# Side-chain recognition between a minibinder and a pentatricopeptide repeat protein

The target was a pentatricopeptide repeat-containing protein from fabids: MTMTQNLFGCSPIGQLAEAVKVLNGMGGAGCIPDFNSYGIVIGAISRARKTAEAVDLMKQMVVKYGLTPGQGTLVKLFAALRANREIWKAVEMIELLEKEGHSVEFESYEAVIEGCLEKHEYVLAGKVAMGMTERGFIPYIKSRQKIIEGLASIGEWKIACAVRQRFTSLKS

The starting design was a minibinder of 65 residues: SKQARIEELGRQALAAFQGGDGARTEALIREQLAINKLLAFREFDKLADDHPDLWKFFEKVLNAQ

The two are predicted to dock like this:
């Protein structure tokens, strides 16, 4: 455990805001923060459920500086977005990461799918699930069942059938 | 009950399908859908695990609405 993790784990919210300001100020001074600094700060503010700042820093890291985010940092960010019920923002983040050429791992896809299901966003859940199959993942069987059942429950018959066909073809 | 009728119609549809009677299969599926589309979907999702061609037949009837 690093000094930074101890500080953020035991610190008031005000010290997290100062850490965010330091990262933002390094860019103004011509310094590029490394991915470890982004990972520590994004992880800490995600644990504090300050998702707007975490998303902004992740975009800065990935888009502005072209740095590769750690998968543990991504898992924390997506868990925070799910906890705040900001599932559309989570899906947008997946799309941004993929557009910028970064991989999203299975755990992160599943967290976003579960968040969609919790909000009854079945079409969105199906979109995320279809996208993760294009990356070589298959959702947990309970996730697949919930997506198909949810789509059928809202009368999205064509989407439900298409998603079912995709999952069936991947299991053979 | 609606669930019991849908289960019975599903059994009859499977038998008609296995016997090559597509017209009867379609009529039975349409009767299920008229009762309740969601319950019919659930029933055929269960039945189709072992009968993928039957699922494709059901899918065509369902989406022809």
């Amino acid at each position: 455990m690093t000094m930074t993790q101890n500080l953020f784990g035991c610190s008031p919210i005000g010290q997290l805001a100062e850490a965010v300001k330091v990262l933002n100020g390094m860019g103004g001074a011509g310094c590029i923060p490394d991915f470890n600094s982004y990972g520590i700060v994004i992880g800490a503010i995600s644990r504090a459920r300050k998702t707007a700042e975490a998303v902004d820093l992740m975009k800065q890291m990935v888009v502005k500086y072209g740095l590769t985010p750690g998968q543990g940092t991504l898992v924390k960010l997506f868990a925070a977005l799910r906890a705040n019920r900001e599932i559309w923002k989570a899906v947008e983040m997946i799309e941004l990461l993929e557009k910028e050429g970064h991989s999203v791992e299975f755990e992160s896809y599943e967290a976003v799918i579960e968040g969609c299901l919790e909000k009854h966003e079945y079409v969105l859940a199906g979109k995320v699930a279809m996208g993760m199959t294009e990356r070589g993942f298959i959702p947990y069987i309970k996730s697949r069942q919930k997506i198909i059942e949810g789509l059928a429950s809202i009368g999205e018959w064509k989407i439900a059938c298409a998603v079912r066909q995709r999952f069936t073809s991947l299991k053979s | 009950s609606k669930q019991a009728r849908i289960e019975e119609l599903g059994r009859q549809a499977l038998a008609a399908f296995q016997g090559g009677d597509g017209a009867r299969t379609e009529a039975l599926i349409r009767e299920q859908l008229a009762i309740n589309k969601l319950l019919a979907f659930r029933e055929f999702d269960k039945l189709a695990d072992d009968h993928p061609d039957l699922w494709k037949f059901f899918e065509k009837v369902l989406n022809a609405q």

The site lay on a helical surface of the target, where a nonpolar patch formed by I148, A152, W157, A160 and C161 was bordered by the charged E149, K158 and R164. From the binder's helix 3, K37, L38 and F41 met this patch, while R42 and D45 formed salt bridges with target E149 and R164, respectively. Helix 4 contributed W55, E59, L62 and N63.

Each round tested one edit against the incumbent, the best design up to that point. All structures and binding outcomes described here are computed predictions, with no experimental measurement behind them.

## Round 1: L to M at position 62

The edit of L to M at position 62 lowered the predicted affinity. In helix 4, L62 had rested against target W157, whereas the variant could not be placed reliably on the target. Branched leucine may have fitted the indole ring better than the more flexible methionine. Leucine was kept.

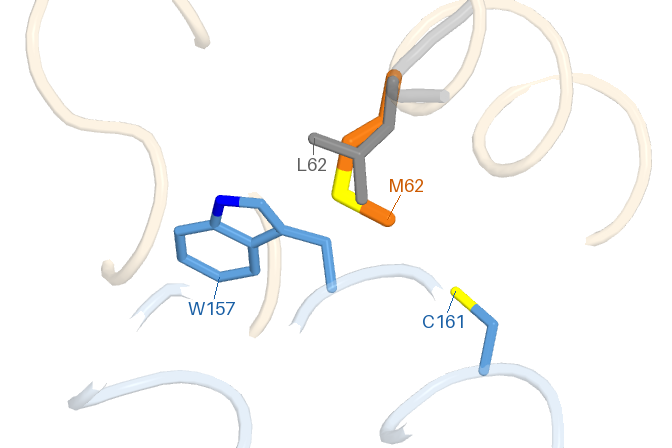
L to M at binder position 62, with the old side chain in gray, the new one in orange, and target W157 and C161 in blue. Each close-up shows one of several predicted models, with close polar atoms joined by dashes; the text goes by what most predictions agree on, which may be fewer bonds.

## Round 2: W to R at position 55

For W to R at position 55, the computed binding was far weaker. W55, in helix 4, had lain against target R164, and aromatic rings are good partners for arginine's flat, charged end. No dependable pose emerged for the variant, but repulsion between two arginines was a plausible cause. The edit was dropped.

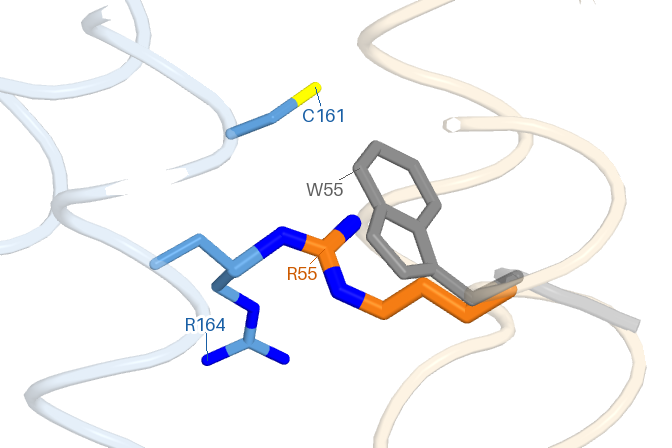
W to R at position 55, with target C161 and R164.

## Round 3: E to K at position 59

With E to K at position 59, the binder was predicted to hold the target far less firmly. E59 had touched target C161 from helix 4. Lysine added length and reversed the charge over a helix bearing target K158 and R164. Either change could have mattered, since the variant's placement was uncertain. The incumbent stood.

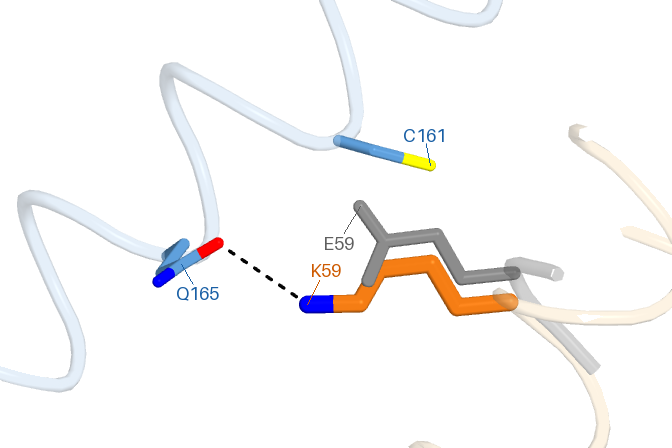
E to K at position 59, with target C161 and Q165.

## Round 4: E to L at position 59

E to L at position 59 sent the predicted affinity sharply down. Leucine might seem a natural partner for target C161, yet it yielded no trustworthy model of the complex. Its branched, nonpolar end perhaps suited the space less well than glutamate had. The edit was set aside.

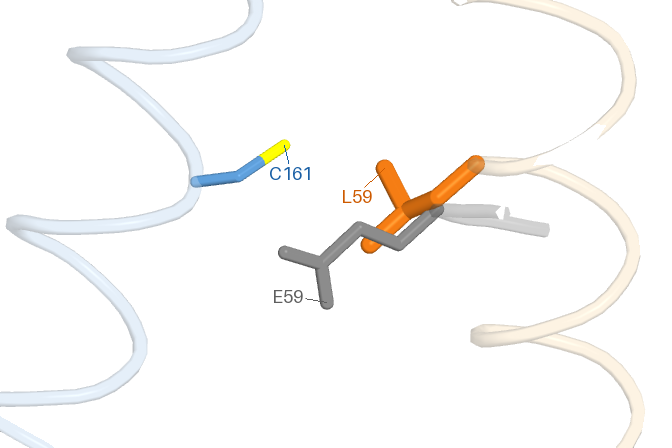
E to L at position 59, with target C161.

## Round 5: F to M at position 41

The calculation for F to M at position 41 gave much weaker binding. F41 had reached from helix 3 into the middle of the nonpolar patch, touching target I148, A152, W157 and A160. The variant's pose was unresolved, but a thin, flexible chain probably could not fill the space of a broad ring. Phenylalanine stayed.

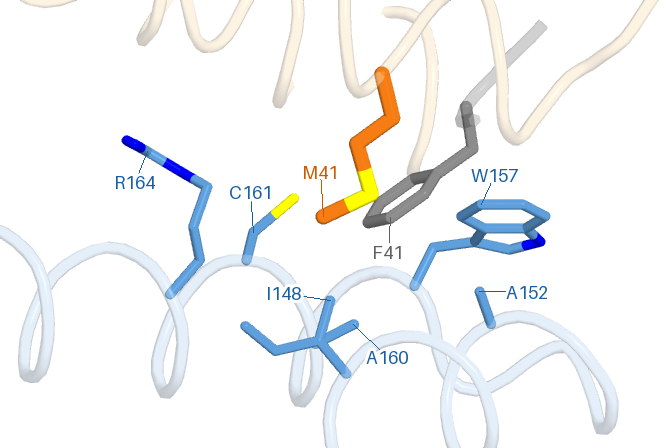
F to M at position 41, with target I148, A152, W157, A160, C161 and R164.

## Round 6: W to Q at position 55

With W to Q at position 55, the modelled binder held the target less firmly. Glutamine offered no ring to lie against target R164, and no reliable arrangement was found. The penalty was smaller than with arginine, possibly because glutamine brought no positive charge. The incumbent was unchanged.

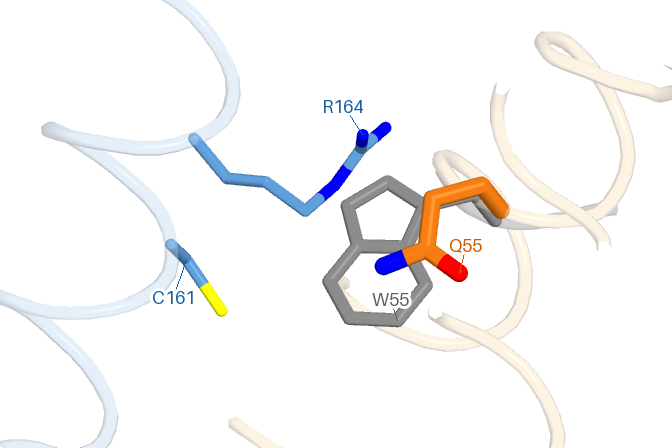
W to Q at position 55, with target C161 and R164.

## Round 7: G to K at position 22

G to K at position 22 raised the predicted affinity. Neither residue made lasting contact with the target from this position in helix 2, so the contacts did not explain the gain. Lysine favors helices more than glycine does and may have steadied the binder's fold. This variant became the incumbent.

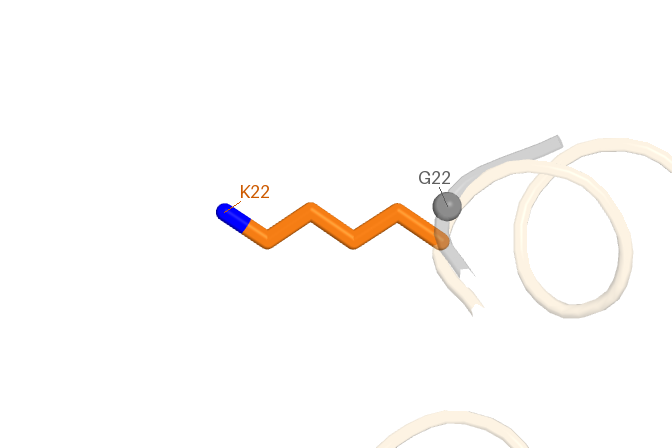
G to K at position 22, with no target residue near enough to be drawn.

## Round 8: W to F at position 55

For W to F at position 55, the computed binding was weaker. Phenylalanine preserved tryptophan's contact with target R164 and also reached C161, so no lost partner accounted for the result. The smaller ring may have covered R164 less well in this setting. Tryptophan was retained.

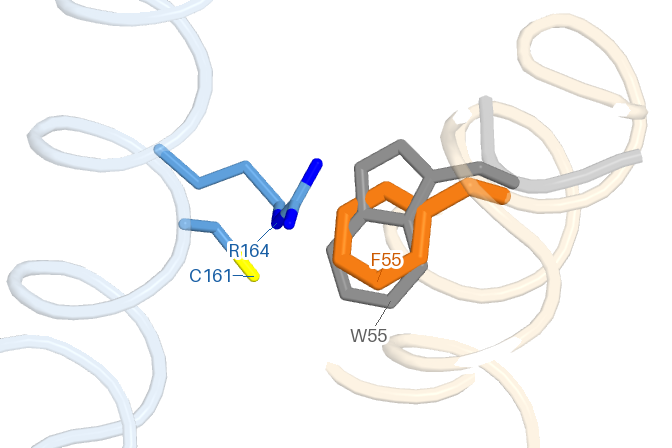
W to F at position 55, with target C161 and R164.

## Round 9: L to K at position 38

With L to K at position 38, the binder was expected to grip the target much less firmly. L38, in helix 3, had covered target A152 and S153. Lysine still touched S153 but left A152 for E149, without forming a salt bridge. The loss of nonpolar cover over A152 was a likely cost, and leucine stayed.

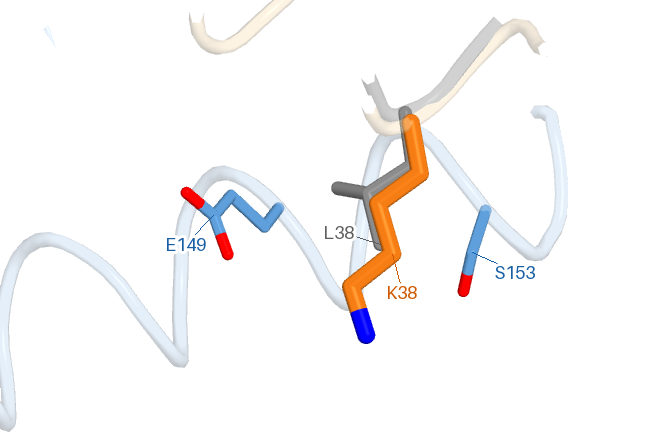
L to K at position 38, with the old binder laid onto the new pose beside target E149 and S153.

## Round 10: K to R at position 56

K to R at position 56 left the predicted affinity about level. In the incumbent, K56 of helix 4 had made a hydrogen bond to target Q165, which arginine only grazed. That bond apparently contributed little, as is common where water competes for polar groups. The edit was not carried forward.

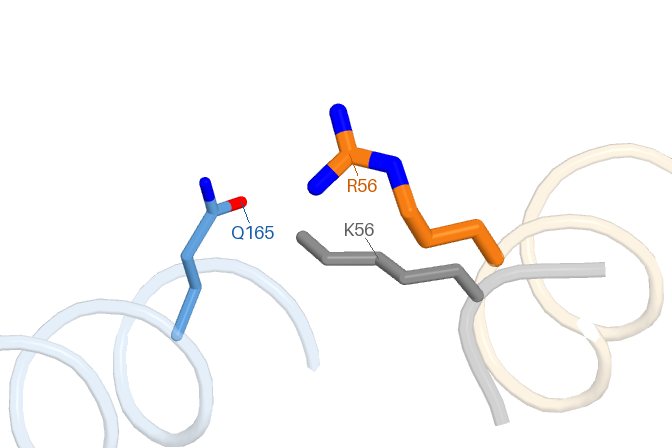
K to R at position 56, with target Q165.

## Round 11: K to T at position 37

The calculation for K to T at position 37 gave far weaker binding. Both residues touched target W157 from helix 3, but short, branched threonine probably covered the ring less well than lysine's long chain, and it is less suited to a helix. Binder D45 also came close to target E149, bringing like charges together. Lysine was kept.

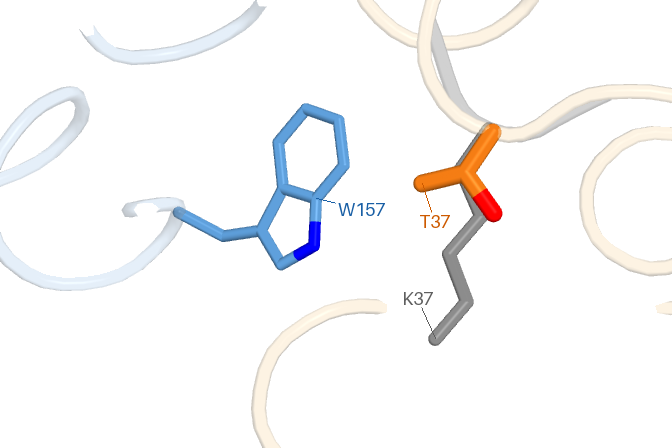
K to T at position 37, with target W157.

## Round 12: F to Y at position 41

With F to Y at position 41, the binder's predicted hold was far looser. Tyrosine added only a hydroxyl to the ring that had nestled among target I148, A152, W157 and A160, yet the variant could not be positioned with confidence. The patch may have had neither room nor a hydrogen-bond partner for that group. The incumbent stood.

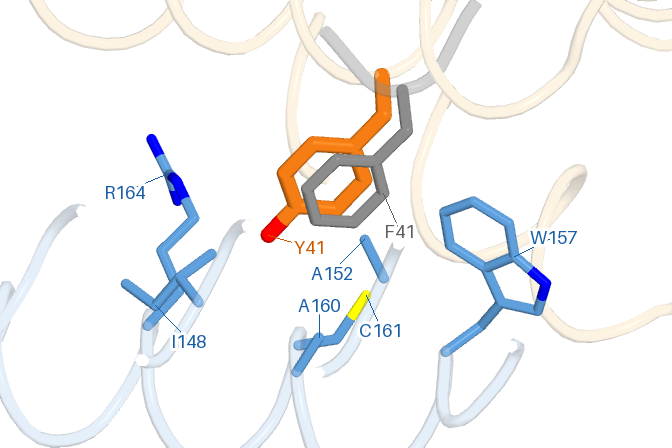
F to Y at position 41, with target I148, A152, W157, A160, C161 and R164.

## Round 13: E to W at position 59

E to W at position 59 cut the predicted affinity steeply. Glutamate had fitted against target C161, while tryptophan gave no credible pose. Together with the lysine and leucine results, this suggested little tolerance for bulk here. The edit was dropped.

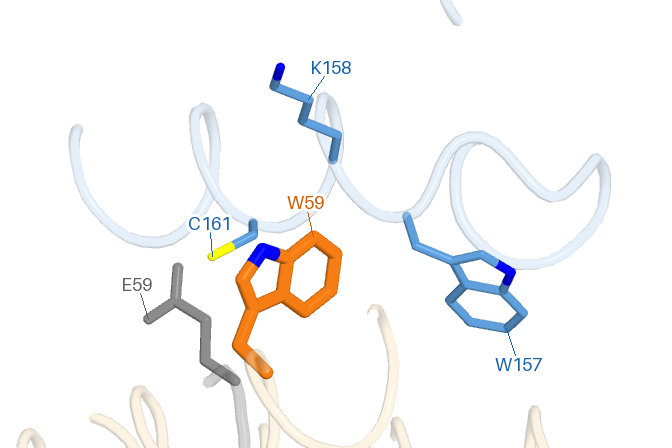
E to W at position 59, with target W157, K158 and C161.

## Round 14: E to D at position 59

For E to D at position 59, the computed binding was tighter. Aspartate, one methylene shorter, kept both the charge and the contact with target C161. Elsewhere, binder L38 reached target W157 and binder W55 reached C161, while binder R42 lost its packing against E149 but kept the salt bridge. The shorter chain may have let the helices settle more snugly. The new incumbent carried K22 and D59.

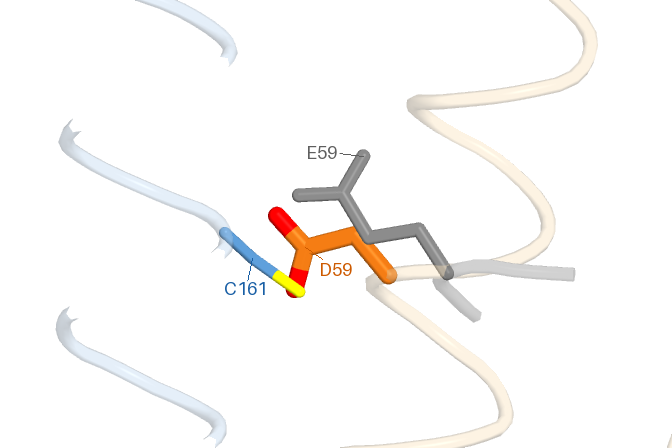
E to D at position 59, with target C161.

## Round 15: R to V at position 42

With R to V at position 42, the modelled binder held the target less firmly. Arginine had formed a salt bridge from helix 3 to target E149, which valine scarcely reached, and binder D45 now lay near that same negative charge. Binder L38, W55 and K56 also lost their packing against target W157, C161 and Q165, respectively, suggesting a wider shift. Arginine stayed.

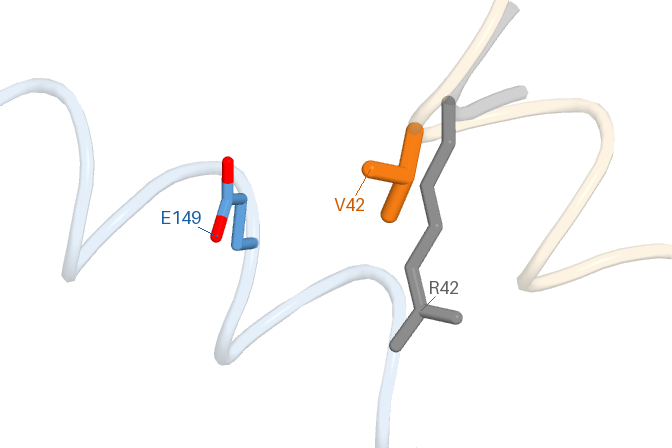
R to V at position 42, with target E149.

## Round 16: W to F at position 55

W to F at position 55 sent the predicted affinity sharply up. Phenylalanine kept the contacts with target C161 and R164 and added Q165. Binder A48 now met R164, and binder D49 gained a salt bridge to R164 and a hydrogen bond to target T168. These gains apparently outweighed the loss of a backbone hydrogen bond between binder D45 and R164, and of binder K56's packing against Q165.

The same edit had ranked worse in round 8, when the incumbent differed only in having E59. The smaller ring therefore seemed to need the shorter neighbor, about one helical turn away, to improve the fit. The edit was carried forward.

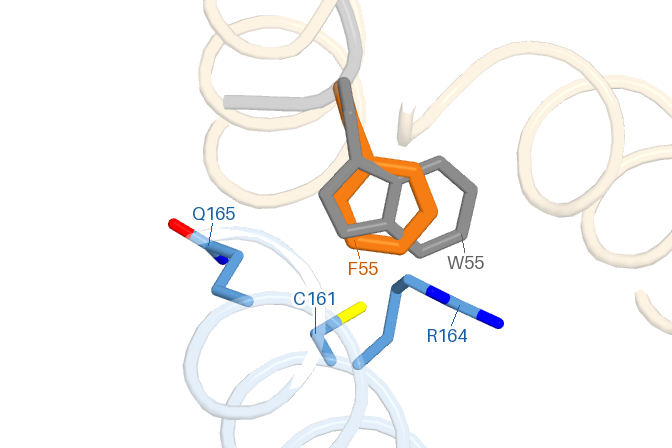
W to F at position 55, with target C161, R164 and Q165.

## Round 17: D to A at position 59

For D to A at position 59, the computed binding was essentially unaltered. Alanine gave up aspartate's hydrogen bond to target Q165 but still touched C161. In this background, small size appeared to matter more than negative charge. Aspartate was retained.

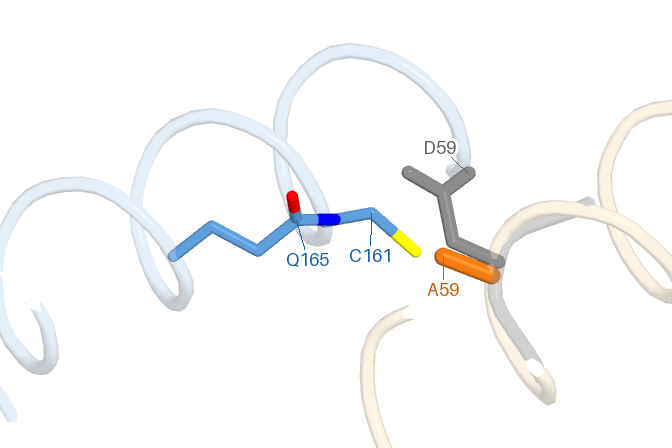
D to A at position 59, with target C161 and Q165.

## Round 18: R to K at position 42

With R to K at position 42, the binder was predicted to hold the target about as firmly. The salt bridge to target E149 disappeared, and lysine found no persistent partner. Given the loss with valine, a long, positive side chain near E149 may have counted for more than a fixed ion pair. The incumbent stood.

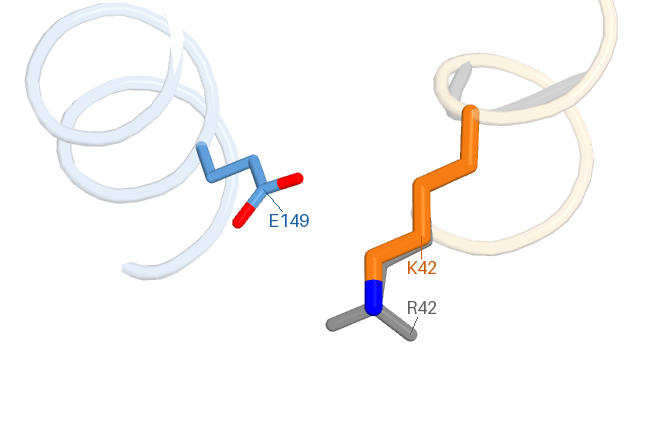
R to K at position 42, with target E149.

## The resulting design

The best design was the variant from round 16: SKQARIEELGRQALAAFQGGDKARTEALIREQLAINKLLAFREFDKLADDHPDLFKFFDKVLNAQ

It combined G to K at position 22, W to F at position 55 and E to D at position 59. It ranked far above the starting design in predicted binding, and its interface was modelled with confidence.

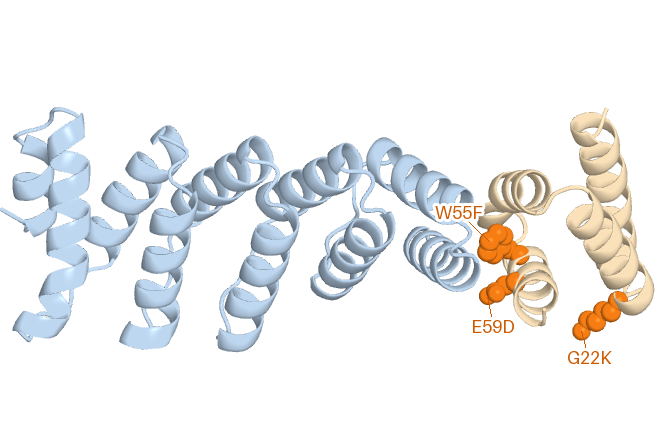
The whole final complex, with the target in pale blue, the binder in pale orange, and side chains that differ from the start as orange spheres.

## What this target wants from a binder

The predictions favored close hydrocarbon packing around target A152 and W157. On the binder, that meant phenylalanine at 41, leucine at 38 and 62, and lysine's long chain at 37. Methionine at 41 or 62, tyrosine at 41, lysine at 38 and threonine at 37 were all disfavored.

Near target C161 and R164, they favored an aromatic ring at binder position 55 with a small residue at 59. Phenylalanine surpassed tryptophan alongside D59 but not E59, so these positions are best chosen together. Aspartate and alanine served about equally at 59. The residues to avoid were lysine, leucine and tryptophan at 59, and arginine and glutamine at 55.

At the rim, the favored design offered complementary charges: binder D45 and D49 toward target R164, D49 also toward K171, and R42 toward E149. Lysine could stand in at 42, whereas valine weakened predicted binding. Away from the interface, the predictions preferred lysine to glycine at 22, possibly because it supported the binder's own helix.